Shaping a minibinder for a head decoration protein

How does a small helical protein hold on to a surface that mixes greasy side chains, exposed backbone and negative charge? Each polar group it covers must give up water, and each nonpolar patch needs a partner of suitable shape. That is the problem posed by our site, a stretch of strands, loops and helix on a head decoration protein from Eubacteriales. None of the binders here was made or assayed: both structures and outcomes are computed.

Here is the target: MYAKTVNYDNTPEFLAAEHHVCFSATAVNTGVTADSNGKKWVIAGSLIDANGKVVTVTESSGNYTPSATPVGIAFHTVDVTEGPQPISLMVEGYVIAERLQGANVAGYVASAAFKTALPEIKLR

And here is the starting binder, 78 residues long: LEDIFRAYQRLAEEVAGLPAEDRQPLQALLQLFRNFFDAFRAQGEATPAQVHEMRMLLRYIRRLYERVVERLEREHHQ

A model of the two together, with the target as the first chain:
Amino acid sequence: MYAKTVNYDNTPEFLAAEHHVCFSATAVNTGVTADSNGKKWVIAGSLIDANGKVVTVTESSGNYTPSATPVGIAFHTVDVTEGPQPISLMVEGYVIAERLQGANVAGYVASAAFKTALPEIKLR
Amino acid sequence: LEDIFRAYQRLAEEVAGLPAEDRQPLQALLQLFRNFFDAFRAQGEATPAQVHEMRMLLRYIRRLYERVVERLEREHHQ
């Protein structure tokens, strides 16, 4: 069973309410910078595109531009050092924008463009 | 899997008929589905749980598509 209620002990910090819908995907290490130990991570709360790549957000003059259209939010932190890995992507639920991962992401998720991209993700 | 892929193709054709700003997010979700489908096909066979998840994702995308159509019809009639 892939769609199921997540245990409270594993509840992501960005989750603002219990209700959520996730789908399985594959996360990739493309564009992921290794940490001081040489490990590459997709961090819980990262925006993820259809190809499993972390979405980065550029801000210019109050406009937020994602590197690609996001399709979900990484529900757990996943080690992608060795290449593609299974990940759960949240497509519906309630989030605390400031707890999402990445520069400018909080500003982008408050935008109309993000609401159009992931209409079932709500801010609290 | 054949019935799921045909349902995907039909939804993709319907989504392609939408205005660009409404189409693009749905096409991204359809690409997510397609990557799912292709990964399981490459393994030769999907488990019943994987088949169920593919169906649920496709139903989710169709629900979003229907909401877009309803909004566009409302805007057209006003």
């Amino acid at each position: 069973m892939y769609a199921k209620t997540v245990n409270y002990d594993n509840t992501p910090e960005f989750l603002a309410a219990e209700h959520h819908v996730c789908f399985s995907a594959t996360a990739v290490n493309t564009g992921v910078t290794a940490d001081s130990n040489g490990k590459k991570w997709v961090i819980a709360g990262s925006l993820i595109d259809a190809n499993g790549k972390v979405v980065t957000v550029t801000e210019s003059s109050g406009n937020y531009t994602p590197s690609a259209t996001p399709v979900g939010i990484a529900f757990h932190t996943v080690d992608v050092t060795e290449g593609p890995q299974p990940i759960s992507l949240m497509v519906e639920g309630y989030v605390i924008a400031e707890r999402l991962q990445g520069a400018n992401v909080a500003g982008y998720v408050a935008s109309a463009a993000f609401k159009t991209a992931l209409p079932e993700i709500k801010l609290r | 899997l054949e019935d799921i892929f045909r349902a995907y193709q039909r939804l993709a054709e319907e989504v392609a008929g939408l205005p660009a700003e409404d189409r693009q997010p749905l096409q991204a979700l359809l690409q997510l589905f397609r990557n799912f489908f292709d990964a399981f096909r490459a393994q030769g066979e999907a488990t019943p749980a994987q088949v169920h998840e593919m169906r649920m994702l496709l139903r989710y995308i169709r629900r979003l598509y229907e909401r877009v159509v309803e909004r566009l019809e409302r805007e057209h009639h006003q």

The binder meets the target with its second and third helices. Helix 2 runs from Pro25, against the target's Thr116 and Ala117, past the target's Val71 to the loop holding Ala50 and Asn51. Helix 3 lies across the target's Phe23, Ser24 and Val91 and offers arginines to its Glu92 and Glu120. We compare each variant with the current lead, which at first is this starting design.

We begin with A49F, in helix 3, which is expected to bind about as well as the start. Neither alanine nor phenylalanine keeps a lasting contact with the target, so the added ring seems to have nothing to do. Ala49 stays.

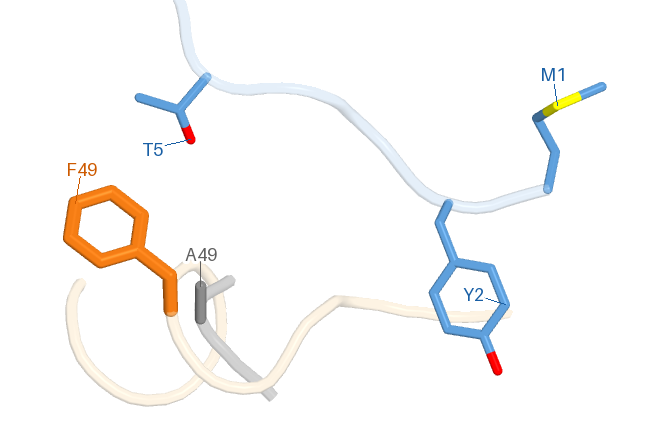
A49F near the target's Met1, Tyr2 and Thr5, with the old side chain in gray, the new one in orange and target residues in blue. Each close-up shows one of several predicted models, with close polar atoms joined by dashes; the discussion ignores those that don't recur across predictions.

Next come L32F and N35D together, in helix 2, and this variant is expected to be a far weaker binder. In the current lead, Leu32 rests against the target's Ala50 and Val71, while Asn35 hydrogen bonds to the target's Asn51 and the backbone of Ala50. The variant cannot be placed reliably on the target. The ring may be too bulky, and aspartate lacks asparagine's hydrogen bond donor, but we cannot divide the blame.

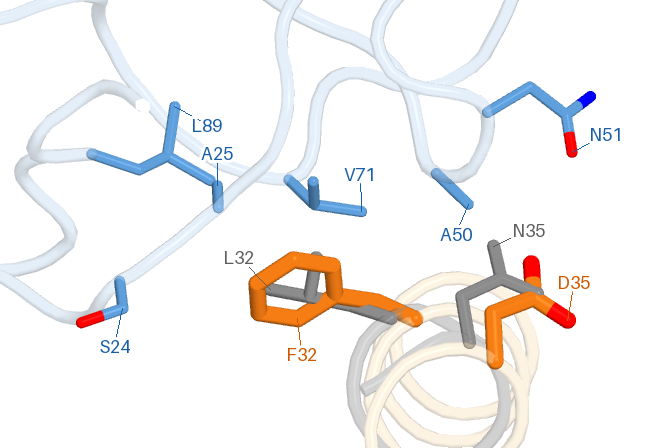
L32F and N35D with the target's Ser24, Ala25, Ala50, Asn51, Val71 and Leu89.

Pairing Q50M with Y60L, in helix 3, is expected to give a weaker binder. Position 50 stays clear of the target either way. The binder's Tyr60 lies against the target's Phe23, Val91 and Glu120 and hydrogen bonds to the Val91 backbone, whereas leucine only touches Val91. That lost coverage is the likelier cause, although the mutations are not separated.

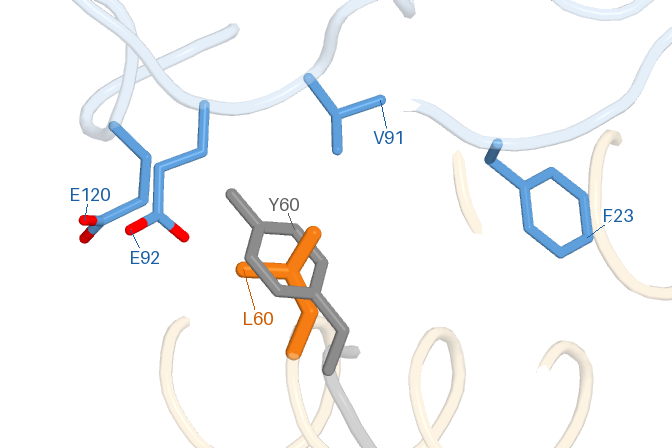
Y60L beside the target's Phe23, Val91, Glu92 and Glu120.

With L57M and Y60H, on the same helix, we expect a stronger binder. Met57 sits on the target's Phe23, as leucine did. His60 keeps a ring against the target's Phe23 and Val91, but gives up Glu120 and the backbone hydrogen bond. These contacts do not explain the gain or tell us which mutation supplies it. Both enter the current lead.

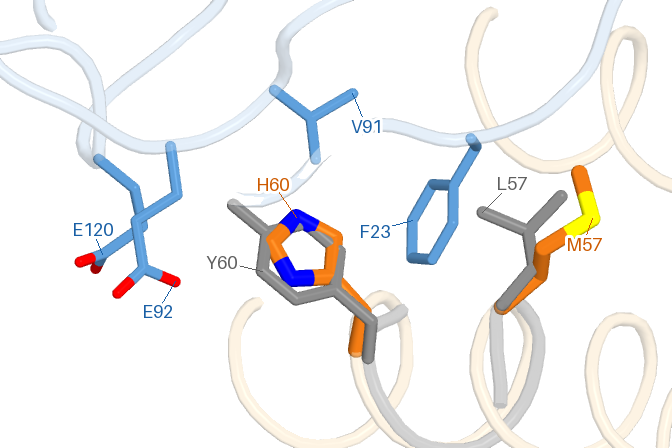
Y60H and L57M with the target's Phe23, Val91, Glu92 and Glu120.

Back in helix 2, L29Y is expected to make a weaker binder. Leu29 simply leans on the target's Val71. Tyrosine keeps that contact, hydrogen bonds to the Val71 backbone and reaches the target's Val91 and Leu118. The extra contacts do not account for the result; perhaps fitting a large ring and burying its hydroxyl costs more than they return. We keep leucine.

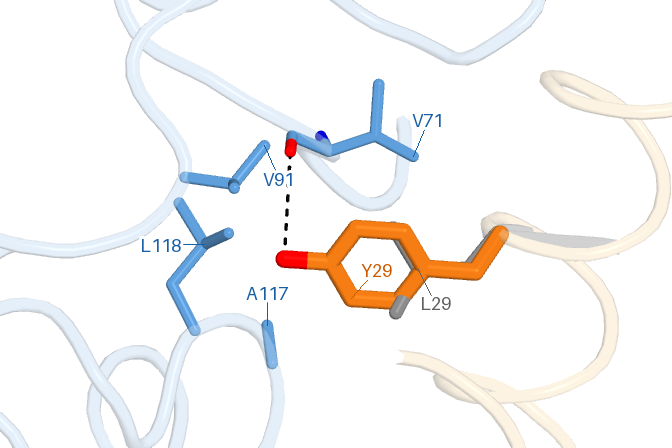
L29Y among the target's Val71, Val91, Ala117 and Leu118.

The variant with L32P in helix 2 and R63G in helix 3 is expected to be a much weaker binder. In the current lead, Leu32 touches the target's Val71, and Arg63 forms salt bridges with its Glu92 and Glu120. No trustworthy bound arrangement emerges after the change. Proline and glycine both tend to destabilize helices, so the damage may extend to the binder's fold.

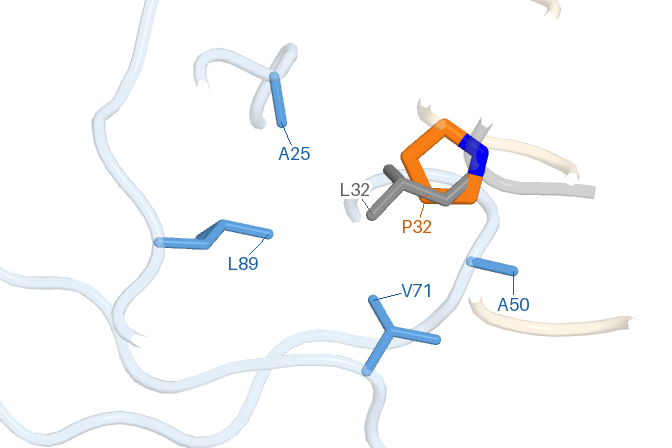
L32P with the target's Ala25, Ala50, Val71 and Leu89.

Now take H60F alone, which is expected to yield a stronger binder. Like histidine, phenylalanine lies against the target's Phe23 and Val91, and it also reaches Glu120. A larger, nonpolar ring plausibly suits this mostly greasy patch beneath helix 3, with no polar atoms to strip of water. Phe60 joins Met57 in the current lead.

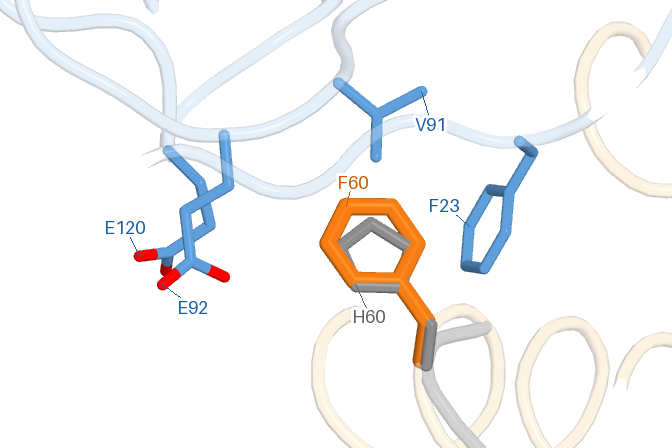
H60F beside the target's Phe23, Val91, Glu92 and Glu120.

E53D, earlier in helix 3, is expected to produce a weaker binder. Glu53 nestles against the target's Ser24 and hydrogen bonds to both its side chain and its backbone. Aspartate only grazes that serine. The charge is the same, so the likely problem is reach: the side chain is one methylene too short.

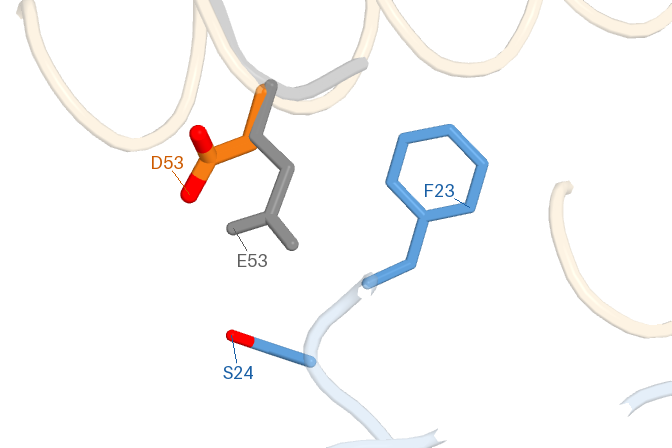
E53D next to the target's Phe23 and Ser24.

For Q24I, near the start of helix 2, the expectation is a stronger binder. Gln24 hydrogen bonds to the target's Thr69 in the starting design, but in the current lead it merely brushes that residue, and so does isoleucine. The contacts leave the improvement unexplained. Ile24 is carried forward with Met57 and Phe60.

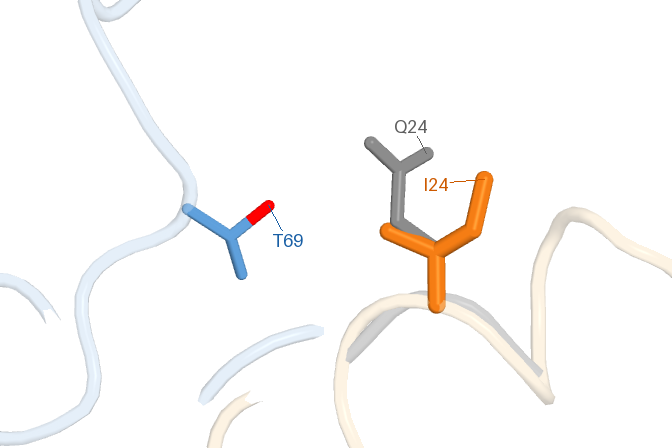
Q24I next to the target's Thr69.

The E53S variant is expected to be a weaker binder. Serine loses glutamate's hydrogen bonds to the target's Ser24 and finds no stable partner of its own. Elsewhere, the binder's Leu32 picks up the target's Leu89, evidently without making up the difference. As with aspartate, a short side chain seems unable to span the gap from helix 3 to the strand.

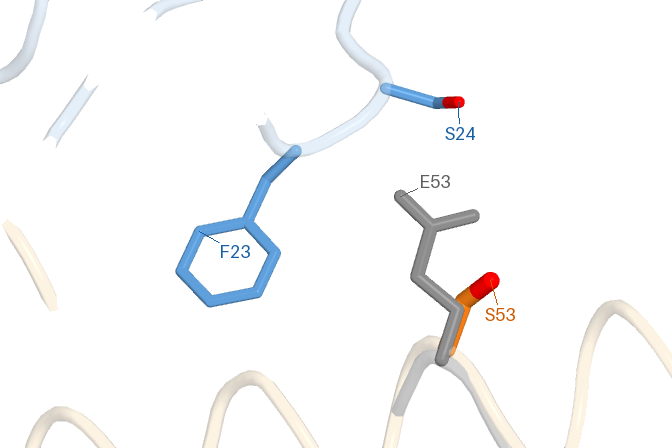
E53S with the target's Phe23 and Ser24.

E21V, early in helix 2, is expected to leave the binder neither stronger nor weaker. Glutamate and valine both just skim the target's Thr116. Trading a charge for a small hydrophobic group apparently matters little at this rim, and the current lead keeps Glu21.

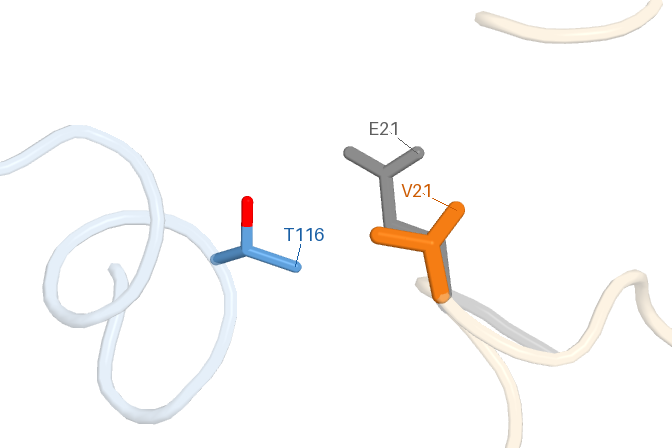
E21V near the target's Thr116.

One turn along, P25V is expected to make a far weaker binder. Pro25 fits against Thr116 and Ala117 on a target helix, while valine retains only Ala117. That is a small change in contacts for so large an effect. Proline's compact ring may fit especially closely here, or its constrained backbone may shape the beginning of helix 2.

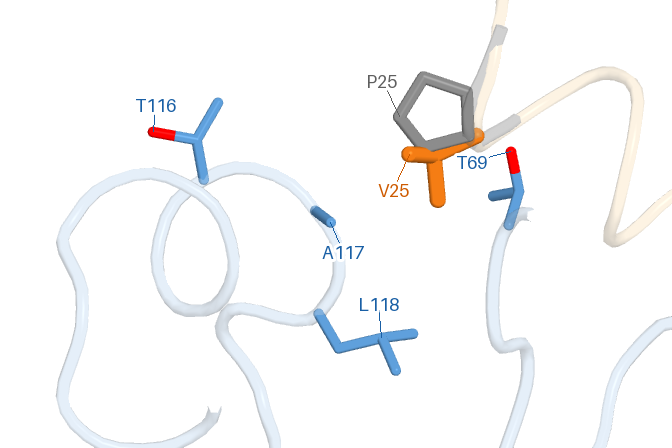
P25V with the target's Thr69, Thr116, Ala117 and Leu118.

With E21R we expect a binder of much the same strength. Arginine, like glutamate, makes only glancing contact with the target's Thr116. Since even reversing the charge has little effect, this position probably contributes little to the interface. The mutation is not kept.

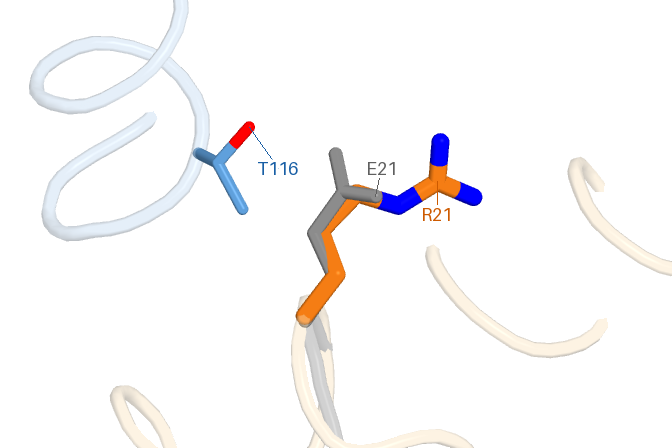
E21R near the target's Thr116.

L32N, in helix 2, is expected to be a weaker binder than the current lead. Leucine contacts the target's Val71, and asparagine touches both Val71 and Ala50, but the binder's nearby Asn35 loses its hydrogen bond to the target's Asn51. A polar amide is probably a poor match for these nonpolar side chains, and it may unsettle its neighbor too.

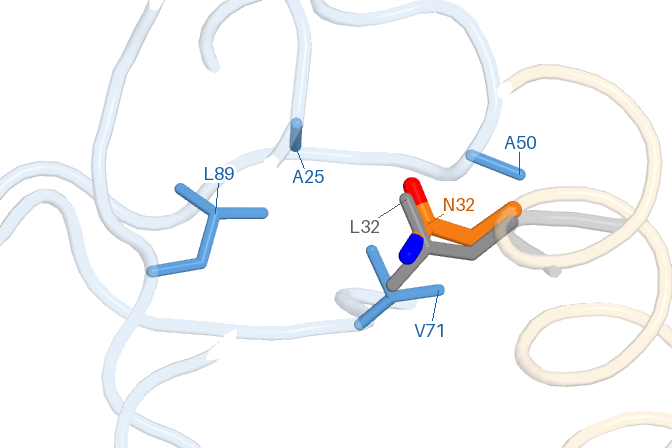
L32N among the target's Ala25, Ala50, Val71 and Leu89.

F60Y restores the starting residue in helix 3, and the expected result is a weaker binder. Both rings cover the target's Phe23, Val91 and Glu120, and tyrosine adds a hydrogen bond to the Val91 backbone. The only chemical difference is a hydroxyl, which suggests that this bond does not repay the cost of taking the hydroxyl out of water. Phe60 stays.

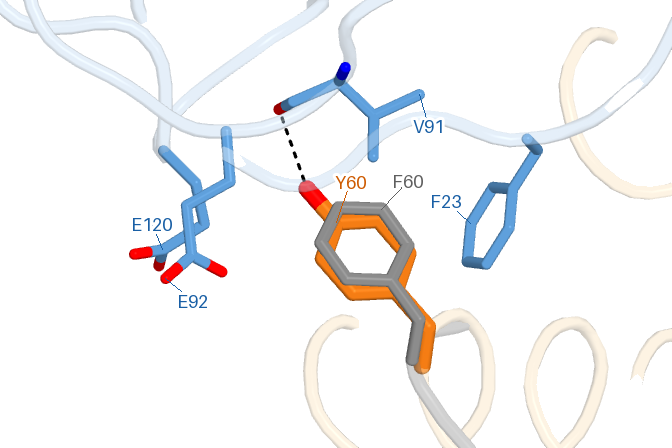
F60Y beside the target's Phe23, Val91, Glu92 and Glu120.

Combining P25W in helix 2 with R63N in helix 3 is expected to give a much weaker binder. Tryptophan keeps the target's Ala117 and reaches its Thr69 and Pro70, but loses Thr116. Asn63 cannot replace arginine's salt bridge to the target's Glu92 and has no persistent contact. Either loss could matter, though the valine variant shows that replacing Pro25 can be very costly by itself.

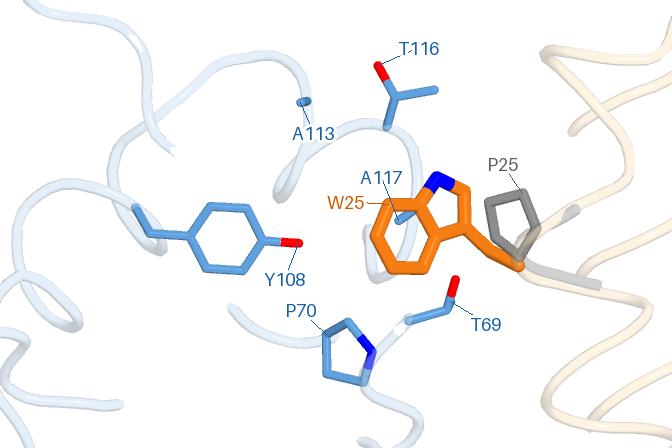
P25W with the target's Thr69, Pro70, Tyr108, Ala113, Thr116 and Ala117.

F36Y, farther down helix 2, is expected to be an about equally strong binder. Either ring rests on the target's Ser24, and the hydroxyl gains no partner on the target. It may remain in water, which would explain why it is tolerated here and not at position 60. The current lead retains Phe36.

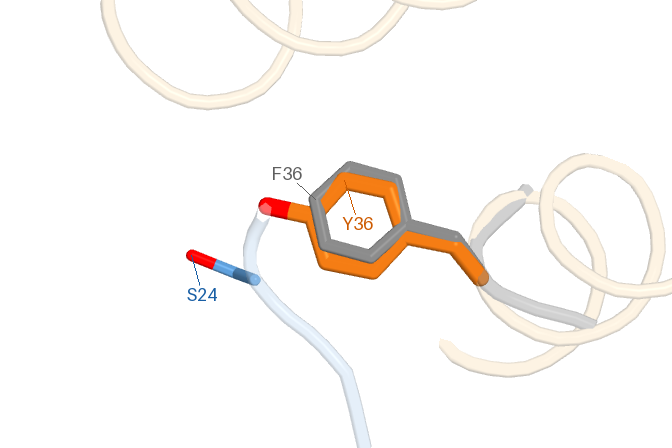
F36Y next to the target's Ser24.

Together, D22N in helix 2 and F60I in helix 3 are expected to make a far weaker binder. Asn22 loses aspartate's faint contact with the target's Thr116. Ile60 keeps the target's Phe23 but trades Val91 and Glu120 for Val21, and the whole binder shifts. Its Leu32 now meets the target's Phe23 and Ala25, and its Ile61 also meets Phe23. Meanwhile its Pro25, Ala28 and Phe36 come away from the target's Thr116, Thr69 and Ser24, respectively. Losing the ring at position 60 plausibly lets the helices slide, though D22N may contribute.

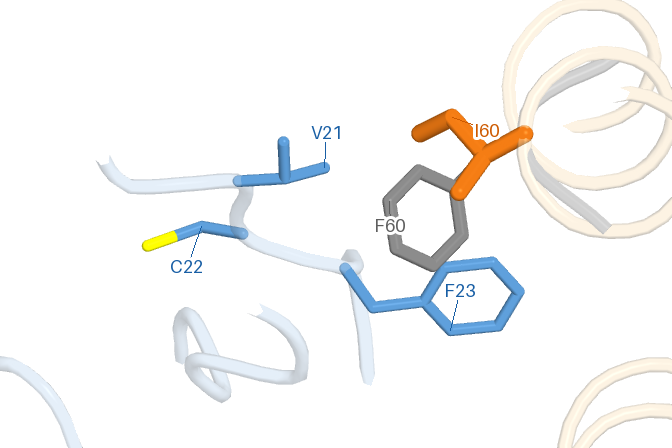
F60I, with the old binder laid onto the new pose, beside the target's Val21, Cys22 and Phe23.

The best design of the series therefore carries Q24I, L57M and Y60F. It is expected to be a far stronger binder than the start, and its interface is modelled with confidence.

Its sequence is: LEDIFRAYQRLAEEVAGLPAEDRIPLQALLQLFRNFFDAFRAQGEATPAQVHEMRMMLRFIRRLYERVVERLEREHHQ

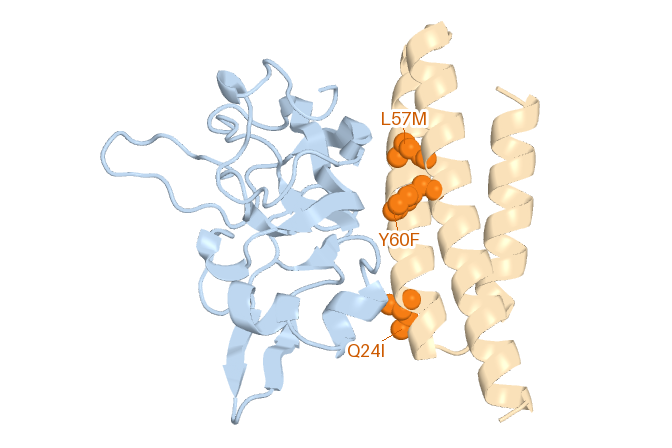
The whole final complex, with the target in pale blue, the binder in pale orange and the side chains that differ from the start as orange spheres.

So what does this target want from a binder? On helix 3, the predictions favor a nonpolar aromatic ring at position 60, over the target's Phe23 and Val91. Phenylalanine outranks histidine and tyrosine, and the variants containing leucine or isoleucine there fall behind. They also favor glutamate at 53, long enough to hydrogen bond to the target's Ser24. The best design has Met57 on the target's Phe23, and Arg63 and Arg67 paired with its Glu92 and Glu120, although no variant isolates their contributions.

On helix 2, the predictions favor proline at 25 against the target's Thr116 and Ala117, leucines at 29 and 32 over its Val71, and isoleucine over glutamine at 24. The binder's Asn35 supplies hydrogen bonds to the target's Ala50 and Asn51. Binder positions 21 and 49 tolerate the mutations tried, and 36 accepts either phenylalanine or tyrosine. The predictions argue against shortening the side chain at 53, replacing the proline at 25, placing helix breakers mid-helix, and bringing polar groups onto the greasy patches, even when they offer an extra hydrogen bond.